# Side-chain changes in a minibinder against a lipoprotein

The target is a lipoprotein, or possibly one domain of it: MKLDKKLAIARRNQELGGAVLGVNNCHFAALNTNKNIWWFDIPLARLAIGQYEWVHLLLHTPSTDELLHVKVTTAFLREKREGMVVRATHKRTPTMSLELSADKDSFLQDVRPTGTGVNFVSFLQK

We start from this 75-residue minibinder: QEDPPGASPAAQRERRYDRFYEKKDDMEDAYERLMAQAGPGGSDALEEQLEADIQDLKQEMFADLEELERRQRQQ

Folding the sequences together gives this model.
Amino acid sequence: MKLDKKLAIARRNQELGGAVLGVNNCHFAALNTNKNIWWFDIPLARLAIGQYEWVHLLLHTPSTDELLHVKVTTAFLREKREGMVVRATHKRTPTMSLELSADKDSFLQDVRPTGTGVNFVSFLQK
Amino acid sequence: QEDPPGASPAAQRERRYDRFYEKKDDMEDAYERLMAQAGPGGSDALEEQLEADIQDLKQEMFADLEELERRQRQQ
Repeated sequence: MKLDKKLAIARRNQELGGAVLGVNNCHFAALNTNKNIWWFDIPLARLAIGQYEWVHLLLHTPSTDELLHVKVTTAFLREKREGMVVRATHKRTPTMSLELSADKDSFLQDVRPTGTGVNFVSFLQK
Repeated sequence: QEDPPGASPAAQRERRYDRFYEKKDDMEDAYERLMAQAGPGGSDALEEQLEADIQDLKQEMFADLEELERRQRQQ
């Protein structure tokens, strides 16, 4: 089942019973079948103090049509920044790069090779 | 695309990520121009297409990484 960010937000908001998620506080990724990971790039500007309290990640598995929801504070992401990979291009602002594993033994752990393996399981929403 | 002779395994891996971000930047620039021409009602479809194309680009980069890792294990 193919899903995009707009549809994923609408689907999850329906499950939550209201307009909780928006395009500005939510990021979407479909499972990469080659590496069994969800890859997110979160602009560092999103983590600025006083801008947003939460970052929402929607993780879709097309083969099963499952949609997972991770809700994490910007404070946590700022605290863990040194253990995460930050990328900048010559044209765009820096992003925090997360590759969250779908493997059972490292579920929702950031497995980017140059990162320190921050795990996001405790932020998984029902 | 070939790695420079003598590049370390880590440098080879980083080249795939660099290439992905350069392609993504170019793609986003092209879509910004298209959305500027489309006006208010046409940009939603273009944003959806951009996100889909970025997902495709990610899949291509990870396939390149798997091939690279396979070759590195054989060295």

Every structure and every shift in binding that we discuss is computed, not measured.

## Trial 1: E48R

We begin with E48R, in the binder's second helix, and it ranks better than the start. Glu48 only grazes the target's Asp4 and Lys6, and Arg48 grazes Asp4. Nearby, binder Glu47 gains a salt bridge to Lys6, although binder Glu51 comes close to the like-charged Asp4. A better local charge balance may explain the gain. This design becomes the template, the running best on which we make the next change.

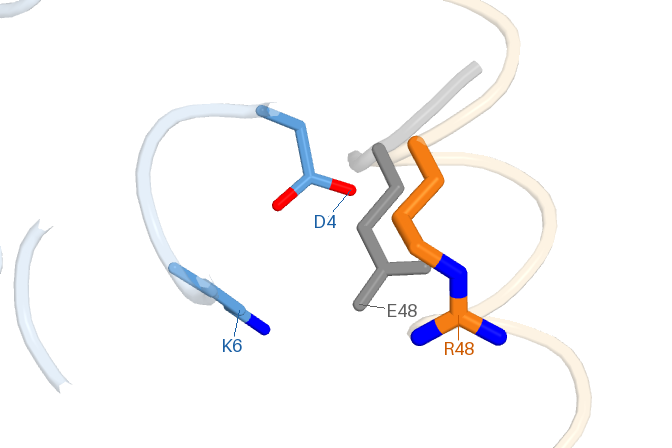
E48R beside target Asp4 and Lys6, with the old side chain in gray, the new one in orange and target residues in blue. In every panel, a dashed line is a polar contact in that particular model; the discussion ignores those that don't recur across predictions.

## Trial 2: F62W

Further along that helix, F62W is predicted to impair binding. The binder's Phe62 rests against the target's Asn32, Lys35, Ile37, Trp39 and Glu99. Tryptophan keeps those neighbors, and binder Glu66 gains contact with target Asn34, so the contacts don't explain the loss. Perhaps the larger ring fits less comfortably. We keep phenylalanine.

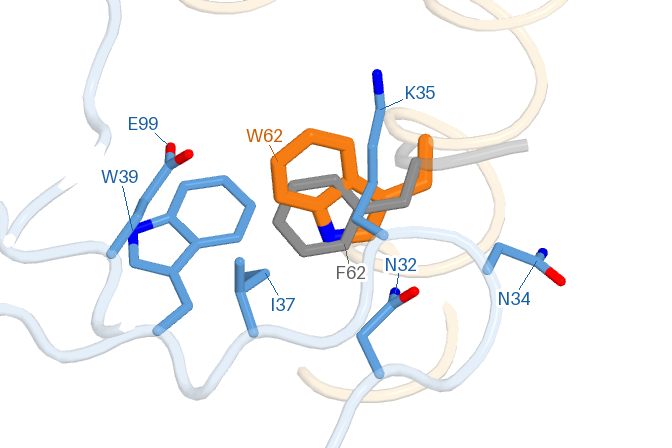
F62W among target Asn32, Lys35, Ile37, Trp39 and Glu99.

## Trial 3: D29Y

Now to the first helix, where D29Y ranks worse than the template. The binder's Asp29 forms a salt bridge with target Lys91, whereas tyrosine finds no lasting partner. Contacts also shift around binder Tyr21 and Asp25, but the simplest reading is that we give up a useful charge pair. Aspartate stays.

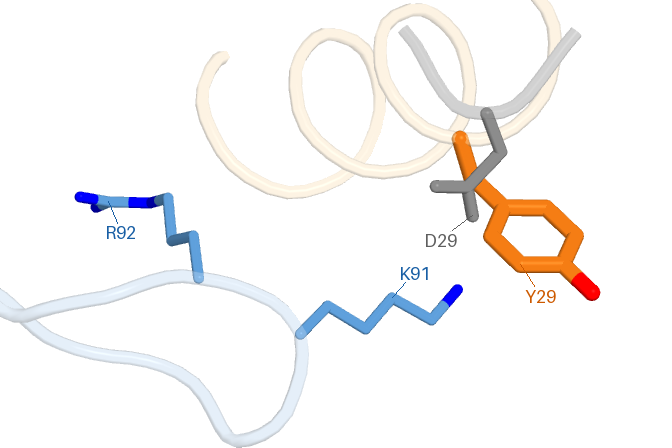
D29Y with target Lys91 and Arg92.

## Trial 4: A63M

With A63M, in the second helix, the ranking is essentially unchanged. Alanine and methionine both merely brush the target's Asn34. The longer side chain apparently finds nothing more to hold at this edge of the interface, and we leave the template alone.

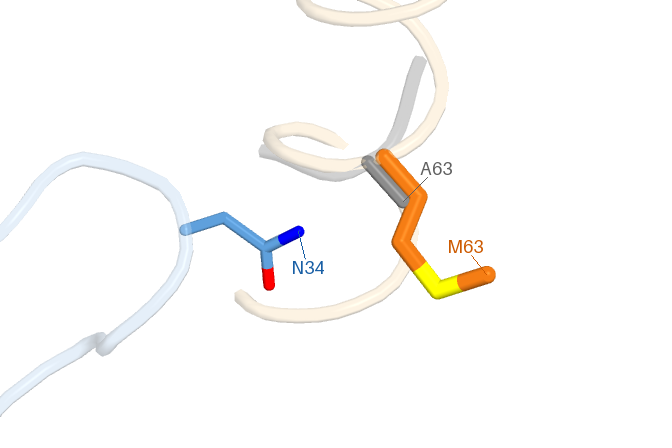
A63M next to target Asn34.

## Trial 5: Y17E

Y17E, in the first helix, is disfavored by the calculation. Consider what the binder's Tyr17 does: it lies against the target's Trp39, Glu99 and Arg112, and hydrogen-bonds to Glu99. Glutamate removes the ring and could bring a negative charge near that acid. This variant has no reliable predicted pose, however, so we can reason only from the old contacts. We retain tyrosine.

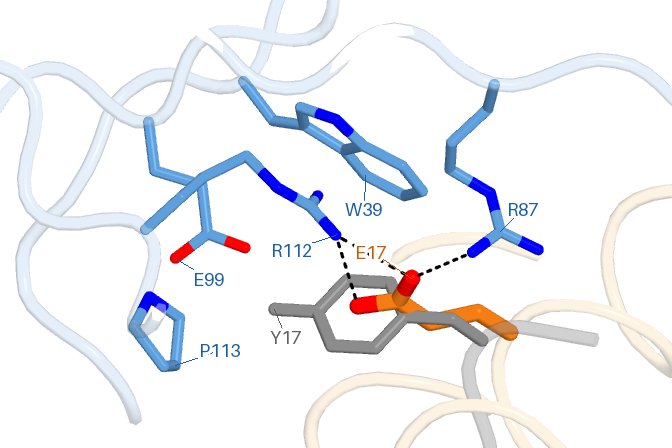
Y17E with target Trp39, Glu99 and Arg112.

## Trial 6: Y17T

At the same position, Y17T ranks far worse than the template. Again the binder cannot be placed with confidence. Threonine is neutral, so charge repulsion cannot account for both results. It has a hydroxyl, but on a short, branched side chain, which suggests that the reach and broad ring of tyrosine are what matter. Tyr17 remains in the binder.

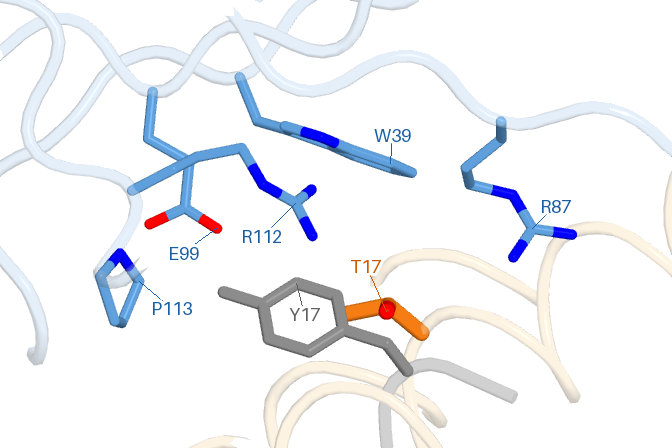
Y17T near target Trp39, Glu99 and Arg112.

## Trial 7: R13F and F62Y

Here R13F in the first helix comes with F62Y in the second, and the predicted effect is negative. In the template, Arg13 makes only glancing contact with target Pro113, while Phe62 occupies the site around target Ile37, Trp39 and Glu99. The new pose is too uncertain to interpret. Tyrosine might crowd that site, but we cannot assign the loss to either change, and neither goes forward.

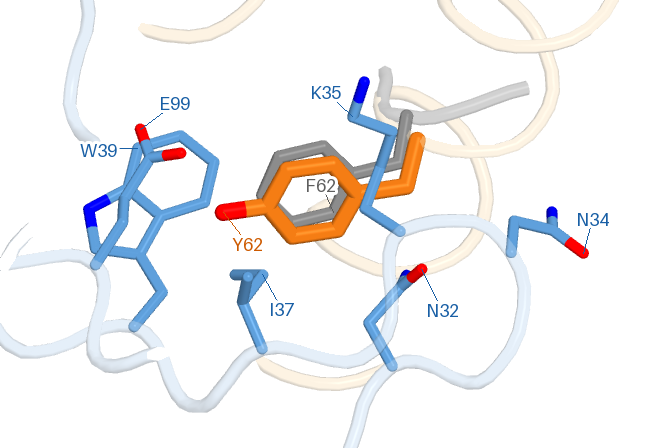
F62Y among target Asn32, Lys35, Ile37, Trp39 and Glu99.

## Trial 8: Y21F

Y21F removes just a hydroxyl from the first helix, and the result is inferior by the score. The binder's Tyr21 hydrogen-bonds to target Asp41 and also touches Trp39, Arg87 and Thr89. Phenylalanine keeps most of the packing, exchanging Thr89 for Arg92, but cannot make that bond. Elsewhere, binder Tyr17 loses its packing against target Glu99, and binder Lys58 loses its hydrogen bond to the backbone of Trp39. The cost may therefore be partly indirect. We keep tyrosine.

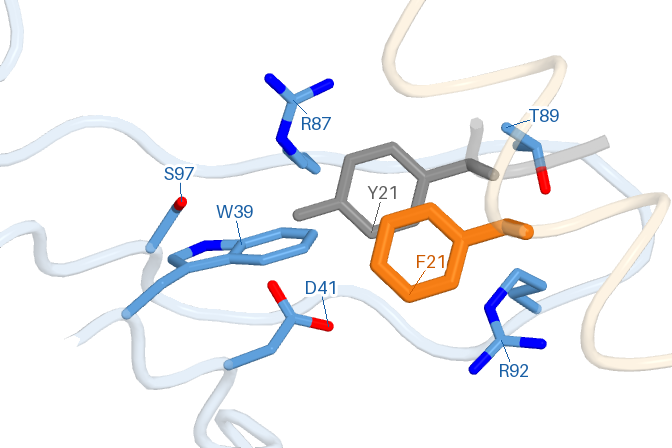
Y21F with target Trp39, Asp41, Arg87, Thr89 and Arg92.

## Trial 9: D26R

Reversing a charge in the first helix with D26R makes no appreciable difference to the ranking. Neither side chain engages the target consistently in this comparison, which probably explains the tolerance. Binder Tyr17 again loses its packing against target Glu99, here without evident cost. The template stands.

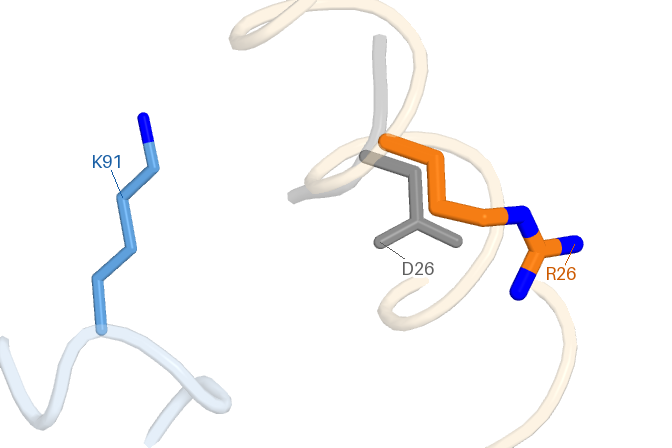
D26R and target Lys91.

## Trial 10: F62H

Back in the second helix, F62H ranks far better than the template. Histidine preserves the packing against the target's Asn32, Lys35, Ile37 and Trp39, and now donates a hydrogen bond to Glu99. Why might that suit this site? The surroundings are partly hydrophobic and partly polar, and a compact ring with well-placed nitrogens can serve both. Tryptophan also has a donor, but it is bulkier and makes no such bond in its model.

Other contacts adjust too. Binder Tyr17 reaches target Pro113, binder Tyr21 trades contact with target Thr89 for a hydrogen bond to Ser97, and binder Gln59 loses its hydrogen bond to Asn32. His62 joins Arg48 in the template.

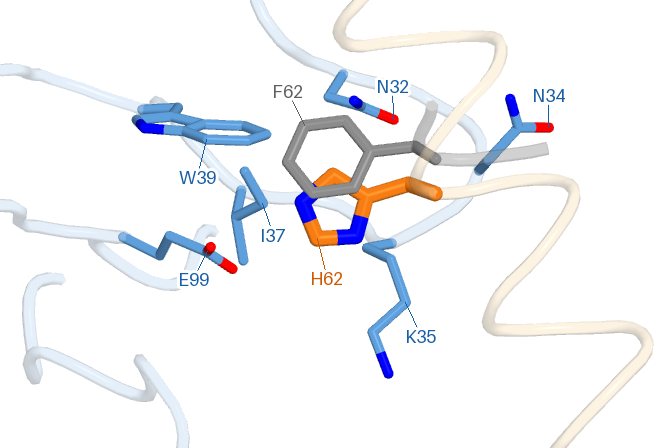
F62H surrounded by target Asn32, Lys35, Ile37, Trp39 and Glu99.

## Trial 11: M61A and E66A

Together, M61A and E66A, both in the second helix, are predicted to improve binding. Ala61 still touches the target's Trp39, as methionine does. Ala66 gives up the glutamate's salt bridge to target Lys35 and only skims that residue and Asn34. Binder Gln59 also loses a backbone hydrogen bond to Asn34.

These losses don't explain a gain. Trimming long, flexible side chains might ease the fit around the binder's His62, but that is conjecture, and we cannot credit either change alone. Both enter the template.

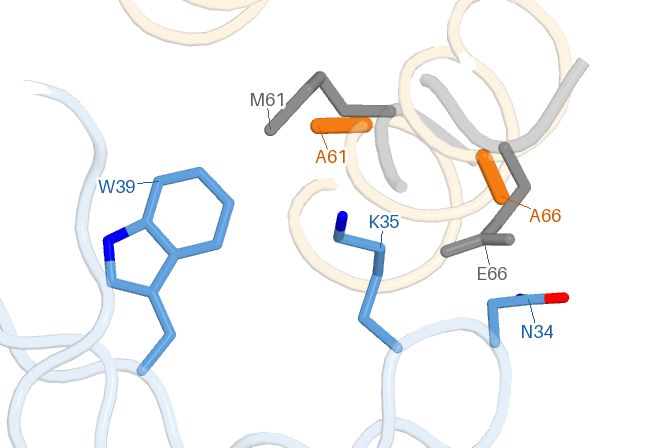
M61A and E66A with target Asn34, Lys35 and Trp39.

## Trial 12: E28I

E28I, in the first helix, comes out about level with the template. The binder's Glu28 has a salt bridge to target Arg92, and isoleucine leans against that arginine instead. Meanwhile, binder Lys24 gains a salt bridge to target Asp41. The gains may offset the loss, and we stay with glutamate.

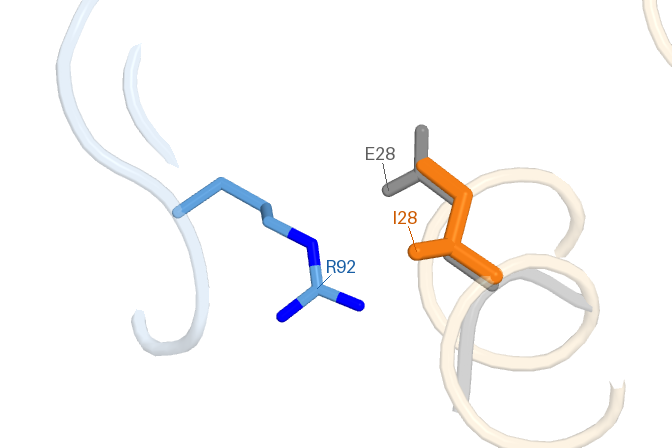
E28I beside target Arg92.

## Trial 13: A63H

The predicted effect of A63H is neutral. Like alanine, histidine makes only marginal contact with the target's Asn34. Together with the methionine result, this suggests that binder position 63 contributes little, even though it sits right next to His62. We keep alanine.

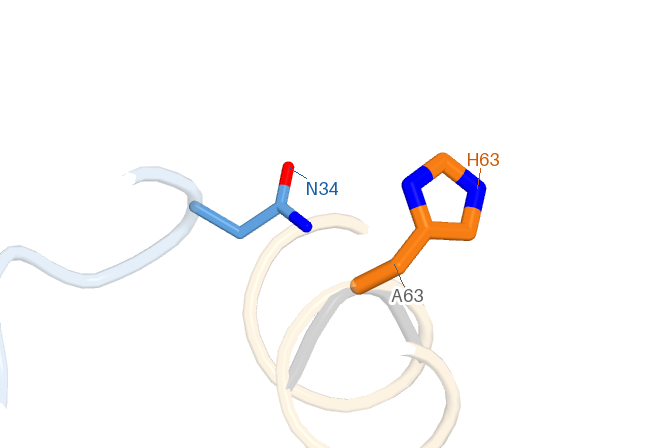
A63H next to target Asn34.

## Trial 14: A61V

A61V restores some bulk to the second helix and is neither favored nor disfavored by the calculation. Valine touches the target's Trp39, as alanine does, and binder Glu28 gains packing against target Arg92. Either small hydrophobic side chain seems adequate, so the template keeps Ala61.

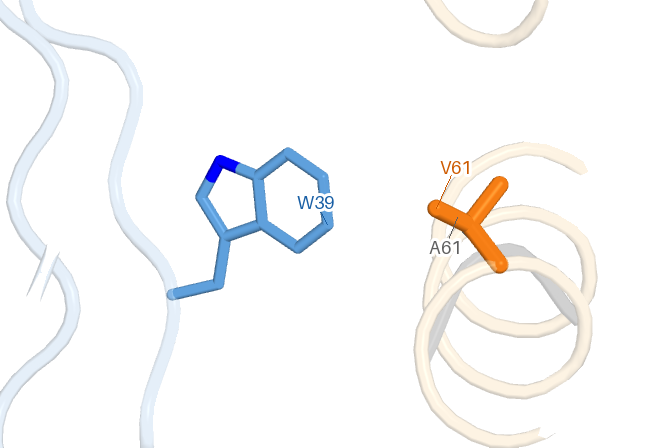
A61V beside target Trp39.

## Trial 15: Y21E

Y21E, in the first helix, ranks about the same as the template. The binder's Tyr21 now hydrogen-bonds to the target's Asp41 and Ser97 and lies against Arg87. Glutamate loses those bonds and puts its charge near the acidic Asp41, while staying in contact with Arg87. Binder Lys58 gains a salt bridge to Asp41, which may compensate, although binder Arg48 approaches the like-charged target Lys6.

Recall that phenylalanine ranks worse here, on an earlier template. The contacts don't fully explain the difference, but we cannot call tyrosine's hydrogen bonds indispensable. We do not carry the change forward.

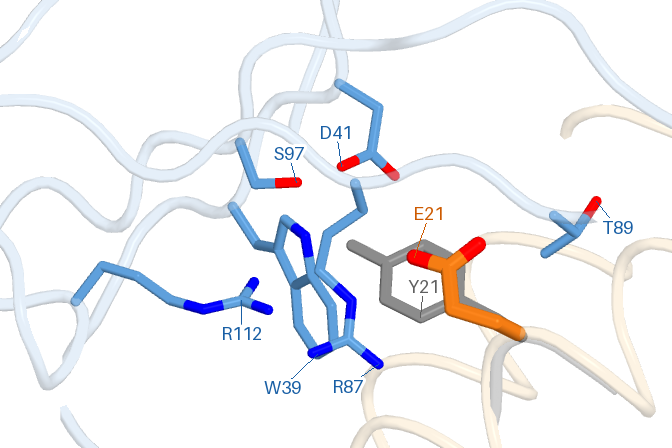
Y21E with target Asp41, Arg87 and Ser97.

## Trial 16: Y17N

Y17N is strongly disfavored by the calculation. In this template, Tyr17 nestles among the target's Trp39, Glu99, Arg112 and Pro113, with its hydrogen bond to Glu99 intact. The asparagine variant yields no trustworthy pose. As with glutamate and threonine, a smaller polar side chain seems unable to replace the aromatic one, and tyrosine stays.

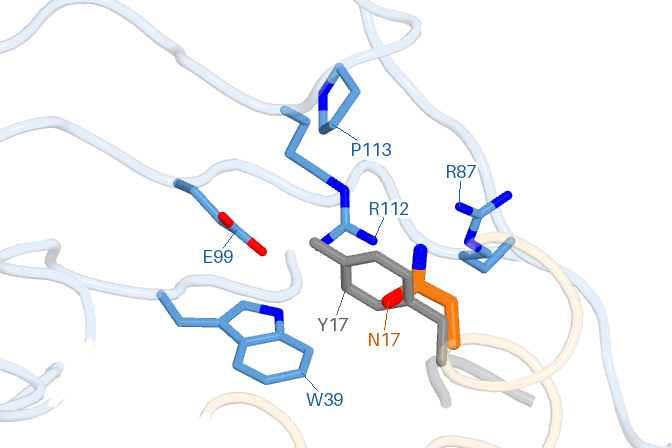
Y17N with target Trp39, Glu99, Arg112 and Pro113.

## Trial 17: E28Y

E28Y leaves predicted binding about where it is. Like isoleucine, tyrosine replaces the salt bridge to target Arg92 with packing, and binder Lys24 again pairs with target Asp41. Binder Asp26 loses the salt bridge that it makes to target Lys91 in this template. The exchanges appear to balance, and we retain Glu28.

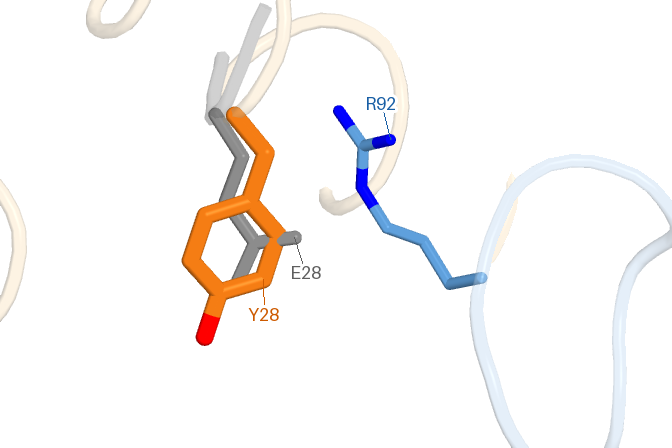
E28Y beside target Arg92.

## The design with E48R, M61A, F62H and E66A

The best design overall carries these four changes. It ranks far better than the start, and its interface is predicted with confidence.

Here is its sequence: QEDPPGASPAAQRERRYDRFYEKKDDMEDAYERLMAQAGPGGSDALERQLEADIQDLKQEAHADLAELERRQRQQ

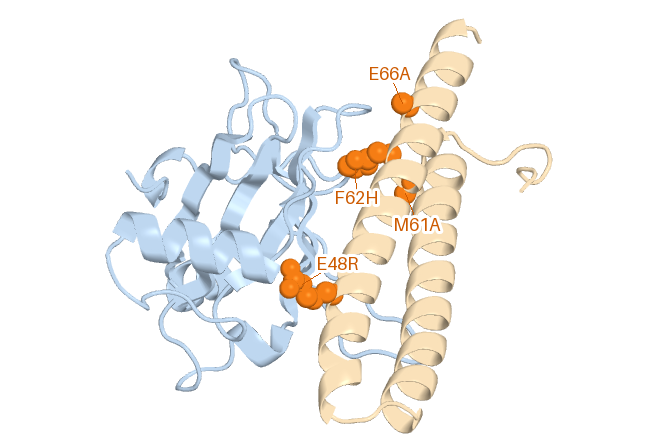
The whole final complex, with the target in pale blue, the binder in pale orange and the side chains changed by E48R, M61A, F62H and E66A as orange spheres.

So what does this target want from a binder? The predictions favor a core built around its Trp39 and Glu99. Tyrosine at binder position 17 and histidine at 62 each lay a ring against Trp39 and offer a hydrogen bond to Glu99. The binder's Phe20, Lys58 and Ala61 add to the packing around Trp39, with Lys58 also bonding to its backbone, although positions 20 and 58 are not varied here.

Around that core, the predictions mostly favor complementary charges. The binder's first helix presents Glu14 and Asp18 to target Arg87, and further acids to target Lys91 and Arg92. Among those binder acids, Asp29 is preferred to tyrosine, whereas Glu28 can give way to isoleucine or tyrosine. On the second helix, arginine is preferred to glutamate at 48, and in the final model it forms a salt bridge with target Asp4. Not every salt bridge is needed: alanines at binder positions 61 and 66 are favored as a pair, and valine also serves at 61. Position 21 accepts tyrosine or glutamate, and the larger side chains tried at 63 bring no advantage.

The predictions argue against phenylalanine at binder position 21, against the bulk of tryptophan at 62, and against combining phenylalanine at 13 with tyrosine at 62. Above all, they argue against trading the binder's Tyr17 for a smaller polar side chain.